# Substitutions in an antibody Fv against a Siphonobacter DUF6924 protein

The target is a DUF6924 domain-containing protein from an unclassified Siphonobacter.

Target sequence: MATIPETEFPLILRTDFSNNDLVNMLYEEALKGNQEDEYTPYVEVLNDQSFEGFTPQDLLKLIPKDYAHNFMFILDSLTIQHPEHPFICLSLSEFTFGETLRFIPKELYILESNLFTANMLFEEFIDKTDIDGIFRATGWYS

Starting Fv, numbered sequentially along each chain: VH: EVQLQQSGPELEKPGASVKISCKASGYTITSYNMNWVKQSNGKSLEWIGNIYRYNGGTSYNQKFKGRATLTVDKSSSTAYMQLKSLTSEDSAVYYCARFDNHNLALDYWGQGTTLTVSS VL: DIQMTQSPASLSASVGETVTITCRASKNIRPYLAWYQQKQGKSPQLLVYNAKKLAEGVPSRFSGSGSGTQFSLKINSLQPEDFGSYYCQHSVGGSLTFGGGTKLEIK

Structure prediction before any mutation:
């Protein structure tokens, strides 16, 4: 039976196991962070095949009581198939519980840092997605 | 240039309320989260609370919940902190401070407002 | 609830000396730690952010280091204007917490 582990850092949880080489490249890109500011995102990768095909809604049912993290990241089939490989960010915060957004791998550190510190709210990121619903940090520094 | 100009010294009695203002200039006040910090005995810094630029929501240090109220008036570019049910332990210097989303730190501080609570 | 333990609480040093101030967090706060300098009679001013990045205008004799739970601020070749109080600060989960402060006095 699949269980979501308690971890020190938020998860990147894999749900599509069809292309290991691509997935490994995407992890490398997402974990690169911001080299100029020496930011490395603090996340843990979960490659457990028992989660194959799980949706965000399936995962919400498995969240332990008093889970330590207010979000997680998901690598799913659309992440693999889409040309820009967008991950999912799943909110576990009280007022946005179960809401999702898509983001390109290189922007993972922006989500991790601002959501961990609660400097930004999840709904702020939703409002900052592009018109296709993917967060690319467009206009972030303007 | 960015400046946070706070209201002047306050003298109050126990049980009263006080409202301290913080006028922002050199930037749009709703572009940054505003924080309030208490300094006791010229040494200890305590965070009081934060008001989010996005929706005006607030978060408070548990120690000040129910007694402190943070607001922002966009039209006057002024943040306010109201503290009620004052005791002598509230005698301190109070700062407003802007939180920079890029640096994740308090990048500009007001000059401070001295509050004295005595009977 | 995260506890910040800053040490030492006070420190006497001479101009030209090198000093180190430390800050320990009770939980992993990643690099999300800032240092502030407060000169006598003045407001705190941002000195270091993200554990090791100097704020604009801060002299290179200041350096920050650390990640996770242990952090340090080092001041090389102390100058007269460096005497005052220093505070670490972190933000996690919408809260800000300050260390107890270090008063750096001239010997």
């Amino acid at each position: 039976m699949a269980t979501i582990p308690e971890t020190e850092f938020p998860l990147i949880l894999r749900t599509d196991f069809s292309n290991n080489d691509l997935v490994n490249m995407l992890y490398e890109e997402a974990l690169k962070g911001n080299q100029e500011d020496e930011y490395t995102p603090y996340v843990e990768v979960l490659n457990d095949q028992s989660f194959e095909g799980f949706t965000p809604q399936d995962l919400l049912k498995l969240i332990p009581k008093d889970y330590a993290h207010n979000f997680m990241f998901i690598l799913d089939s659309l992440t693999i198939q889409h040309p820009e490989h967008p991950f999912i960010c799943l909110s576990l915060s009280e007022f946005t519980f179960g809401e999702t957004l898509r983001f390109i791998p290189k922007e993972l550190y922006i989500l991790e840092s601002n959501l961990f510190t609660a400097n930004m709210l999840f709904e702020e990121f939703i409002d900052k997605t592009d018109i296709d619903g993917i967060f690319r940090a467009t206009g972030w520094y303007s | 240039e960015v400046q946070l100009q706070q209201s002047g010294p306050e003298l109050e009695k126990p049980g009263a309320s006080v409202k301290i203002s913080c006028k922002a200039s050199g930037y749009t006040i709703t572009s940054y989260n505003m924080n309030w910090v208490k300094q006791s005995n010229g040494k200890s810094l305590e965070w009081i609370g934060n008001i989010y630029r996005y929706n005006g929501g607030t978060s408070y240090n548990q120690k000040f919940k129910g007694r402190a109220t943070l607001t922002v008036d966009k039209s006057s570019s002024t943040a306010y902190m109201q503290l009620k049910s004052l005791t002598s332990e509230d005698s301190a210097v109070y700062y407003c401070a802007r939180f920079d989303n890029h640096n994740l730190a308090l990048d500009y501080w007001g000059q401070g407002t001295t509050l004295t609570v005595s009977s | 609830d995260i506890q910040m333990t800053q040490s030492p609480a006070s420190l006497s040093a001479s101009v030209g000396e090198t000093v180190t101030i430390t800050c320990r967090a009770s939980k992993n706060i990643r690099p999300y730690l800032a240092w502030y300098q407060q000169k006598q009679g003045k407001s705190p001013q941002l000195l270091v952010y993200n554990a090791k990045k100097l704020a604009e205008g801060v002299p290179s004799r200041f350096s920050g280091s650390g990640s996770g739970t242990q952090f340090s601020l080092k001041i090389n070749s102390l100058q007269p204007e460096d005497f005052g109080s220093y505070y670490c600060q972190h933000s996690v989960g919408g809260s800000l917490t300050f260390g107890g402060g270090t008063k750096l006095e001239i010997k």

All structures and binding effects described here are computed predictions, and none has been measured.

## Candidate 1: light-chain Arg30Tyr

Light-chain Arg30 lies against target Phe9, Tyr42 and Phe116, hydrogen-bonds to the Tyr42 backbone and forms a salt bridge with Glu112. With tyrosine, the candidate ranks far worse than the starting design, which remains the parent sequence. No reliable binding arrangement emerges. Tyrosine cannot supply a positive charge, so the lost salt bridge is a plausible cause.

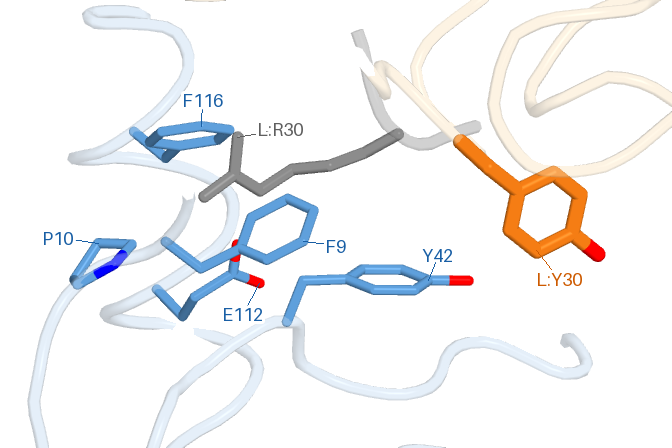
Light-chain Arg30Tyr, with the old side chain gray, the new one orange, and target Phe9, Tyr42, Glu112 and Phe116 blue. The close-ups each come from a single predicted structure, whose polar contacts are dashed; some don't hold up in repeat predictions, and the text doesn't count them.

## Candidate 2: heavy-chain Tyr52Phe + Asn55His

Heavy-chain Tyr52 hydrogen-bonds to the backbone of target Ala118 and rests on Leu121, which heavy-chain Asn55 only grazes. The modelled interaction gets much weaker, and the pair is dropped. The complex is too uncertain to read. Phenylalanine lacks the hydroxyl for that bond, but either substitution could be responsible.

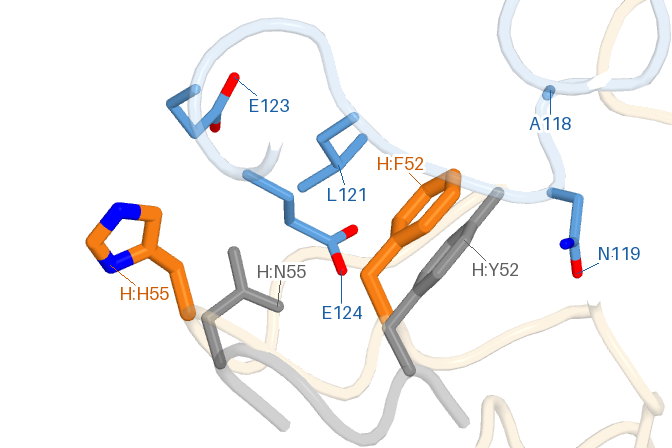
Heavy-chain Tyr52Phe + Asn55His near target Ala118, Asn119 and Leu121.

## Candidate 3: heavy-chain Tyr54Arg

Heavy-chain Tyr54 covers the helical target residues Glu123, Glu124 and Asp127, hydrogen-bonding to the last. Arginine ranks far worse and is discarded. The Fv cannot be placed with confidence, although the new charge complements this acidic patch. Perhaps a flat ring fits here better than a long, flexible chain.

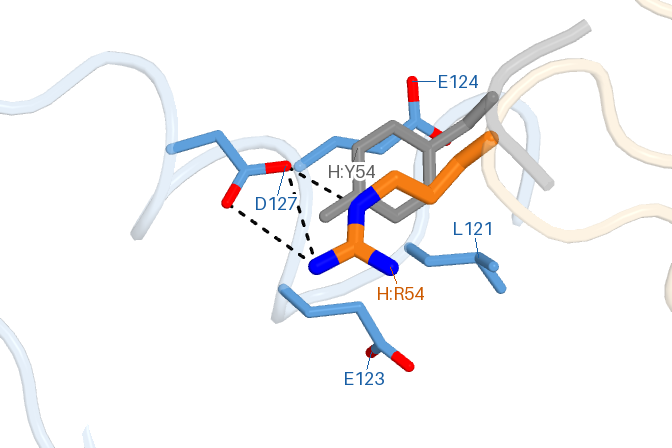
Heavy-chain Tyr54Arg beside target Glu123, Glu124 and Asp127.

## Candidate 4: heavy-chain Tyr54His

Histidine replaces the same tyrosine on the acidic helix. The ranking is about level, and the parent sequence stays. Histidine contacts target Leu121 and Glu124 and hydrogen-bonds to Glu124. Heavy-chain Asn101 gains bonds to target Asn114 and Asn119, while some light-chain contacts disappear and heavy-chain Arg53 nears the like-charged target Lys128. Gains and losses may cancel, and the result fits a preference for a ring.

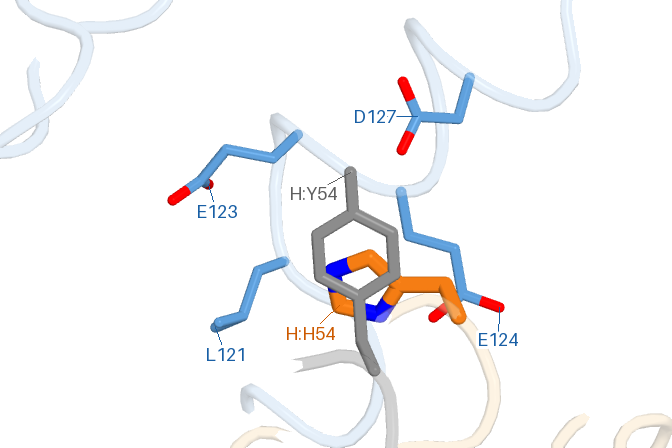
Heavy-chain Tyr54His beside target Leu121, Glu123, Glu124 and Asp127.

## Candidate 5: heavy-chain Tyr52Asn + Tyr54Gln

Together these tyrosines reach from target Ala118 and Leu121 to the acidic helix. Replacing both with amides makes the modelled interaction much weaker, so neither change is kept. There is no dependable structure to inspect. Amides can hydrogen-bond, but probably cannot replace the packing surface of the rings.

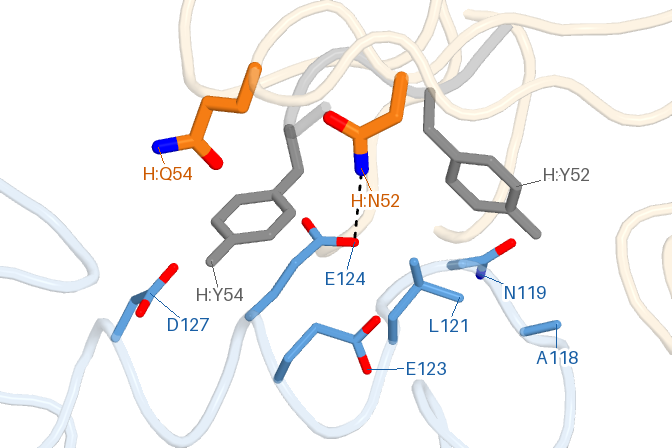
Heavy-chain Tyr52Asn + Tyr54Gln with target Ala118, Leu121, Glu124 and Asp127.

## Candidate 6: heavy-chain Tyr52Leu + Asn101Arg

Heavy-chain Tyr52 engages target Ala118 and Leu121, while heavy-chain Asn101, in CDR-H3, brushes target Asn114 and Asn119. This pair ranks far worse and is set aside. Its binding geometry is unresolved. Either the lost tyrosine bond or crowding by arginine could contribute.

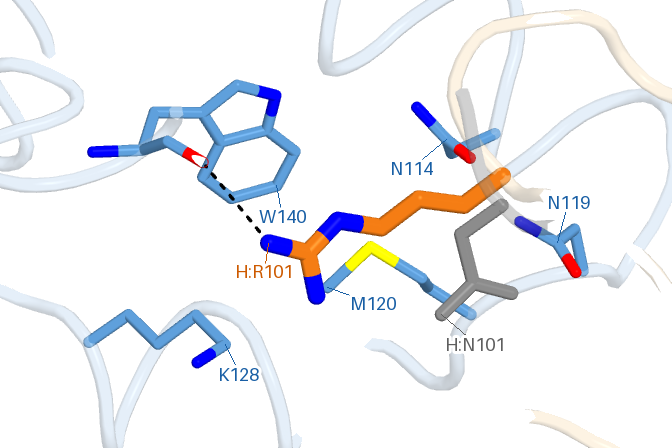
Heavy-chain Asn101Arg with target Asn114, Asn119, Met120, Lys128 and Trp140.

## Candidate 7: heavy-chain Asn55Ile

Heavy-chain Asn55 makes only glancing contact with target Leu121. With isoleucine the modelled interaction gets much weaker, and the parent sequence stands. No convincing complex is predicted, which so small a contact does not explain. A branched side chain may disturb the shape of CDR-H2.

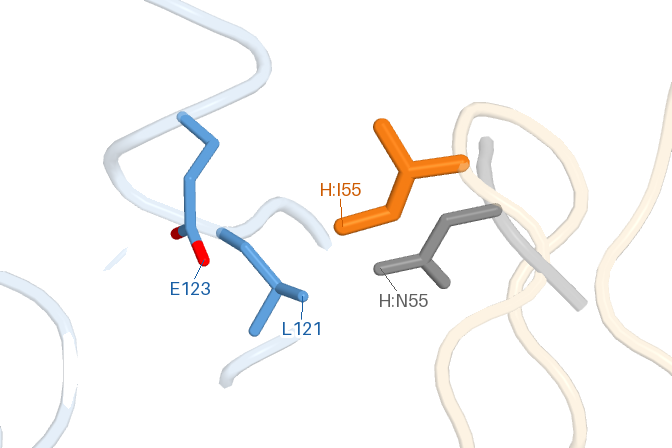
Heavy-chain Asn55Ile near target Leu121 and Glu123.

## Candidate 8: heavy-chain Leu104Phe

Heavy-chain Leu104, in CDR-H3, rests against target Asn119. Phenylalanine ranks better and enters the parent sequence. Its ring keeps that contact and also reaches target Ser113, Asn114 and Thr117, probably covering helical surface that leucine leaves open. Elsewhere, light-chain Lys53 gains a bond to the backbone of target Asp37, while light-chain Arg30 loses its backbone bond and light-chain Asn28 leaves target Phe9.

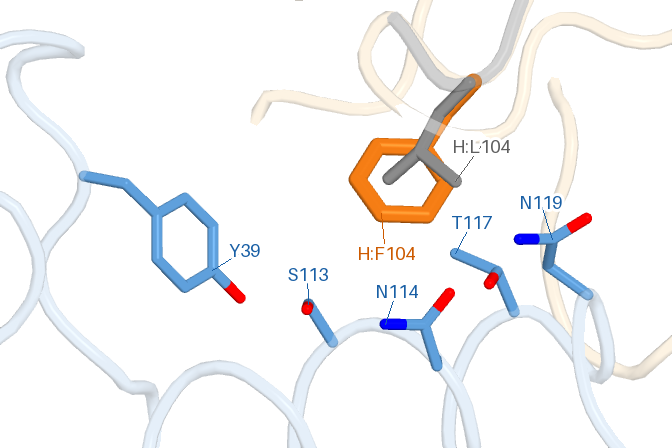
Heavy-chain Leu104Phe with target Ser113, Asn114, Thr117 and Asn119.

## Candidate 9: heavy-chain Phe99Tyr

Heavy-chain Phe99 also lies against target Asn119. Adding a hydroxyl leaves the modelled interaction essentially unchanged, so phenylalanine stays. Tyrosine makes the same contact, and its hydroxyl apparently finds no partner on the target.

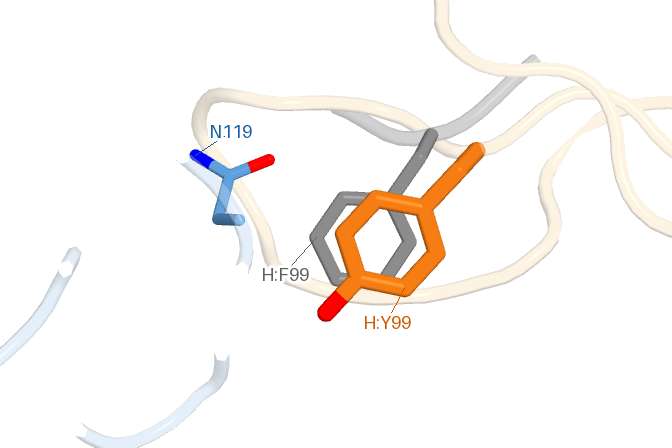
Heavy-chain Phe99Tyr beside target Asn119.

## Candidate 10: heavy-chain Tyr54Phe + light-chain Val92Ala

Heavy-chain Tyr54 bonds to target Asp127 on the acidic helix, and light-chain Val92 touches target Phe116. The modelled interaction gets stronger, and both substitutions are carried forward. Phenylalanine keeps the helix packing without the bond, and alanine still reaches Phe116. Light-chain Asn28 regains target Phe9, while light-chain Gly94 loses its backbone bond to target Thr117. The hydroxyl seems dispensable, but the contacts do not clearly explain the gain.

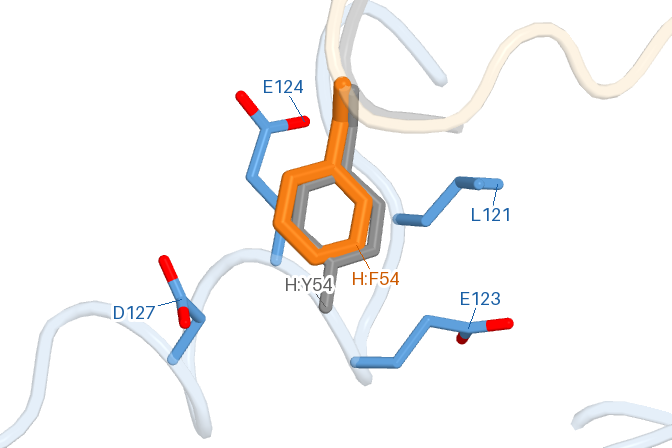
Heavy-chain Tyr54Phe beside target Glu123, Glu124 and Asp127.

## Candidate 11: heavy-chain Asn55Ser + light-chain Arg30Phe

Heavy-chain Asn55 skims target Leu121 and Glu123, while light-chain Arg30 spans target Phe9, Tyr42, Phe116 and Glu112. The candidate ranks worse and is not kept. Phenylalanine retains only Tyr42. Serine hydrogen-bonds to target Glu124 and heavy-chain Tyr52 packs more widely, but heavy-chain Arg53 loses its salt bridge to Glu124 and heavy-chain Phe54 loses part of its packing. The lost ion pairs may outweigh the additions.

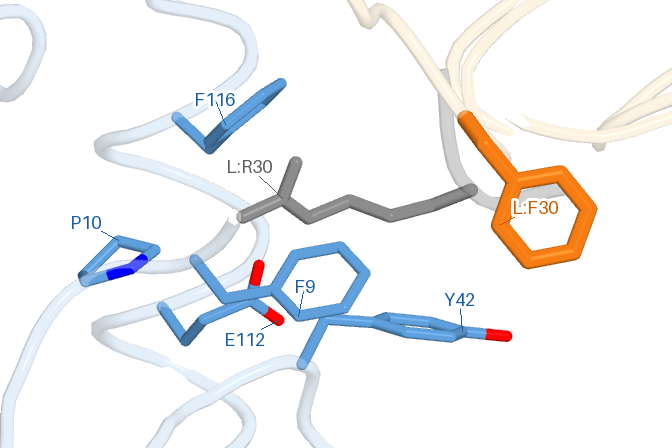
Light-chain Arg30Phe with target Phe9, Tyr42, Glu112 and Phe116.

## Candidate 12: heavy-chain Tyr52Lys + Asn55Lys

Lysines replace the tyrosine bonded to target Ala118 and the asparagine bordering target Leu121 and Glu123. A much weaker modelled interaction rules the pair out. Heavy-chain Lys52 still touches Leu121 but lacks the backbone bond, and heavy-chain Lys55 finds no lasting contact. Neither forms a salt bridge, suggesting that positive charge near the acidic helix is not enough.

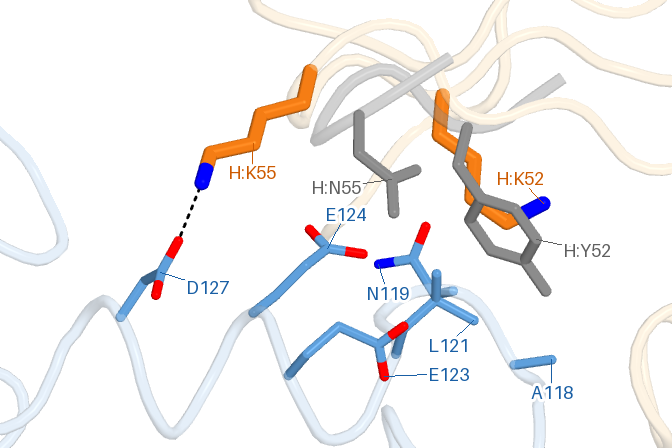
Heavy-chain Tyr52Lys + Asn55Lys with target Ala118, Leu121, Glu123 and Glu124.

## Candidate 13: heavy-chain Asn55Gly + light-chain Arg30Tyr

Heavy-chain Asn55 lightly meets target Leu121 and Glu123, and light-chain Arg30 pairs with target Glu112 among the aromatic residues. The combination ranks far worse, leaving the parent sequence in place. Glycine has no persistent contact, and tyrosine holds only target Tyr42. Heavy-chain Arg53 and Asn101 gain bonds to target Asn119, apparently too little to compensate. Since Arg30Tyr alone also ranks far worse, it could account for the drop.

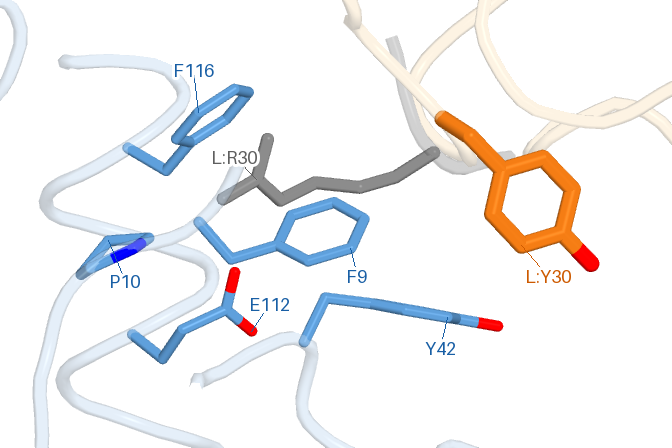
Light-chain Arg30Tyr near target Phe9, Tyr42, Glu112 and Phe116.

## Candidate 14: heavy-chain Asn103Asp + light-chain Arg30Gly

Heavy-chain Asn103 just reaches target Tyr39, while light-chain Arg30 supplies its salt bridge and aromatic contacts. The modelled interaction gets weaker, and both changes are dropped. Aspartate makes no stable contact, and glycine only grazes target Phe9 and Tyr42. Removing the arginine is the likely cost, despite added bonds from the heavy chain to target Asn119 and from light-chain Tyr32 to target Glu112.

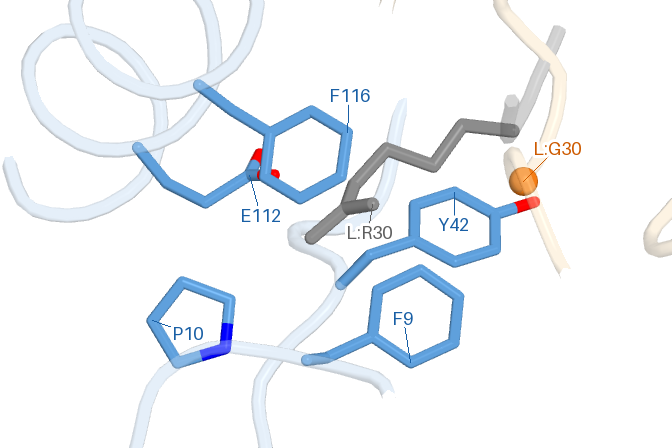
Light-chain Arg30Gly with target Phe9, Tyr42, Glu112 and Phe116.

## Candidate 15: heavy-chain Phe54Tyr + light-chain Leu96Arg

Heavy-chain Phe54 lies on the acidic helix, whereas light-chain Leu96, in CDR-L3, has no consistent target contact. This candidate ranks better and becomes the parent sequence. Tyrosine restores the bond to target Asp127, and arginine hydrogen-bonds to the backbone of target Thr117. Heavy-chain Arg53 and Asn101 also gain bonds to target Asn119. Arginine's length and donor groups plausibly suit a backbone carbonyl, although neither substitution can be credited alone.

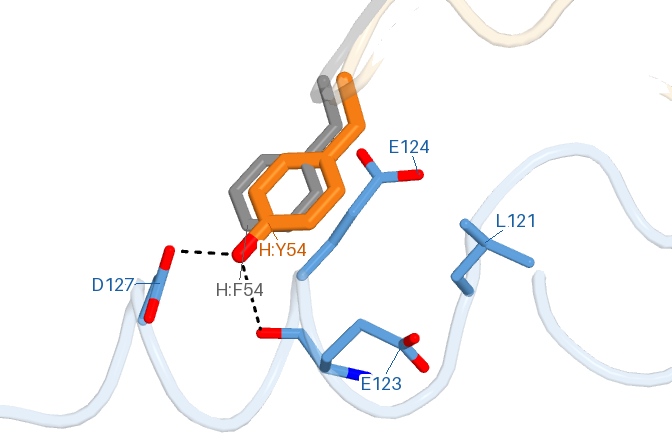
Heavy-chain Phe54Tyr beside target Glu123, Glu124 and Asp127.

## Candidate 16: heavy-chain Tyr52Val + light-chain Ala92Val

Heavy-chain Tyr52 holds target Ala118 and Leu121, and light-chain Ala92 meets target Phe116. With valine at both positions, the modelled interaction gets much weaker and the pair is rejected. The Leu121 and Phe116 contacts survive, but the Ala118 bond disappears. Earlier parent sequences accommodate light-chain Val92, so losing the tyrosine is the likelier main cause.

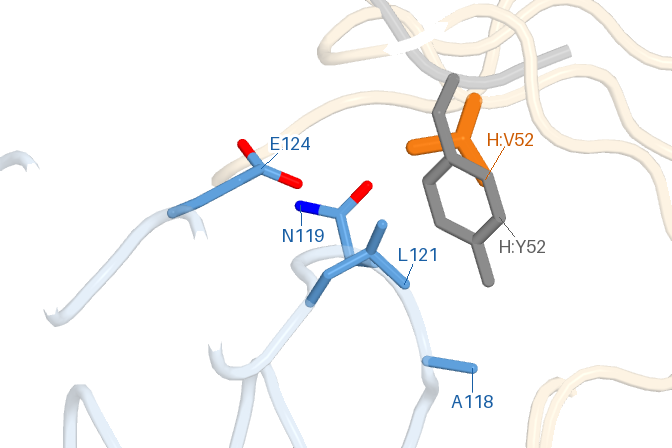
Heavy-chain Tyr52Val with target Ala118, Asn119, Leu121 and Glu124.

## Candidate 17: heavy-chain Tyr54His + light-chain Tyr32Ser

Heavy-chain Tyr54 covers the acidic helix. Light-chain Tyr32 hydrogen-bonds to target Tyr39 and sits against it, Ser113, Phe116 and Thr117. The pair ranks worse and is not adopted. Histidine again shifts to target Leu121 and Glu124, while serine scarcely reaches Phe116 and Thr117. Because Tyr54His alone is about neutral in the starting design, the lost light-chain ring probably explains the decline.

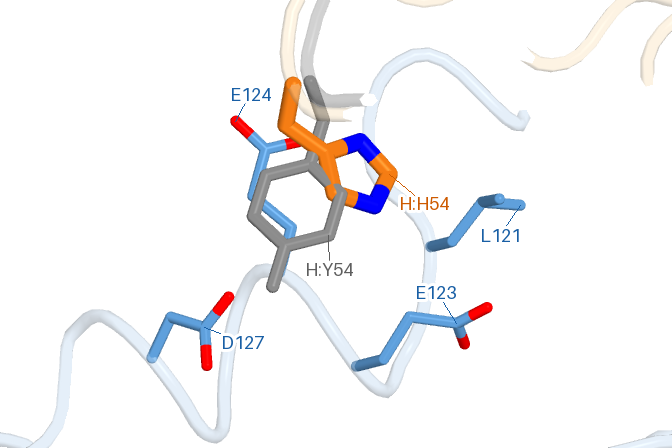
Heavy-chain Tyr54His near target Leu121, Glu123, Glu124 and Asp127.

## The resulting design

Candidate 15 is the best overall. It ranks far better than the starting design and has a confidently predicted interface. Its net substitutions are heavy-chain Leu104Phe and light-chain Val92Ala + Leu96Arg.

Final Fv: VH: EVQLQQSGPELEKPGASVKISCKASGYTITSYNMNWVKQSNGKSLEWIGNIYRYNGGTSYNQKFKGRATLTVDKSSSTAYMQLKSLTSEDSAVYYCARFDNHNFALDYWGQGTTLTVSS VL: DIQMTQSPASLSASVGETVTITCRASKNIRPYLAWYQQKQGKSPQLLVYNAKKLAEGVPSRFSGSGSGTQFSLKINSLQPEDFGSYYCQHSAGGSRTFGGGTKLEIK

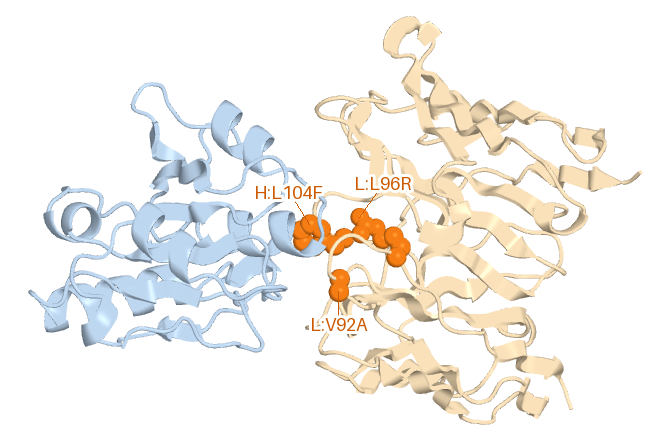
The final complex, with the target pale blue, the binder pale orange and side chains that differ from the start as orange spheres.

## What this target wants from a binder

The predictions favor aromatic packing and hydrogen bonds around the target segment from Ser113 to Leu121. Heavy-chain Phe104 and light-chain Tyr32 cover its helical part, and either phenylalanine or tyrosine at heavy-chain position 99 suits target Asn119. Heavy-chain Asn33, Tyr52 and Arg53 and light-chain Gly93 and Arg96 bond to the segment's backbone. Light-chain Ala92 and Arg96 are favored together, though their separate contributions are unknown.

On one flank, the predictions favor arginine at light-chain position 30, where it both pairs with target Glu112 and lies against aromatic residues. On the other, the acidic helix suits a ring at heavy-chain position 54, with tyrosine, phenylalanine and histidine all appearing acceptable.

The predictions argue against replacing light-chain Arg30, shrinking light-chain Tyr32, or adding positive charge to CDR-H2 merely because acids are nearby. They also favor keeping heavy-chain Tyr52, although it is never varied alone, and heavy-chain Asn55, which appears to matter despite making little direct contact.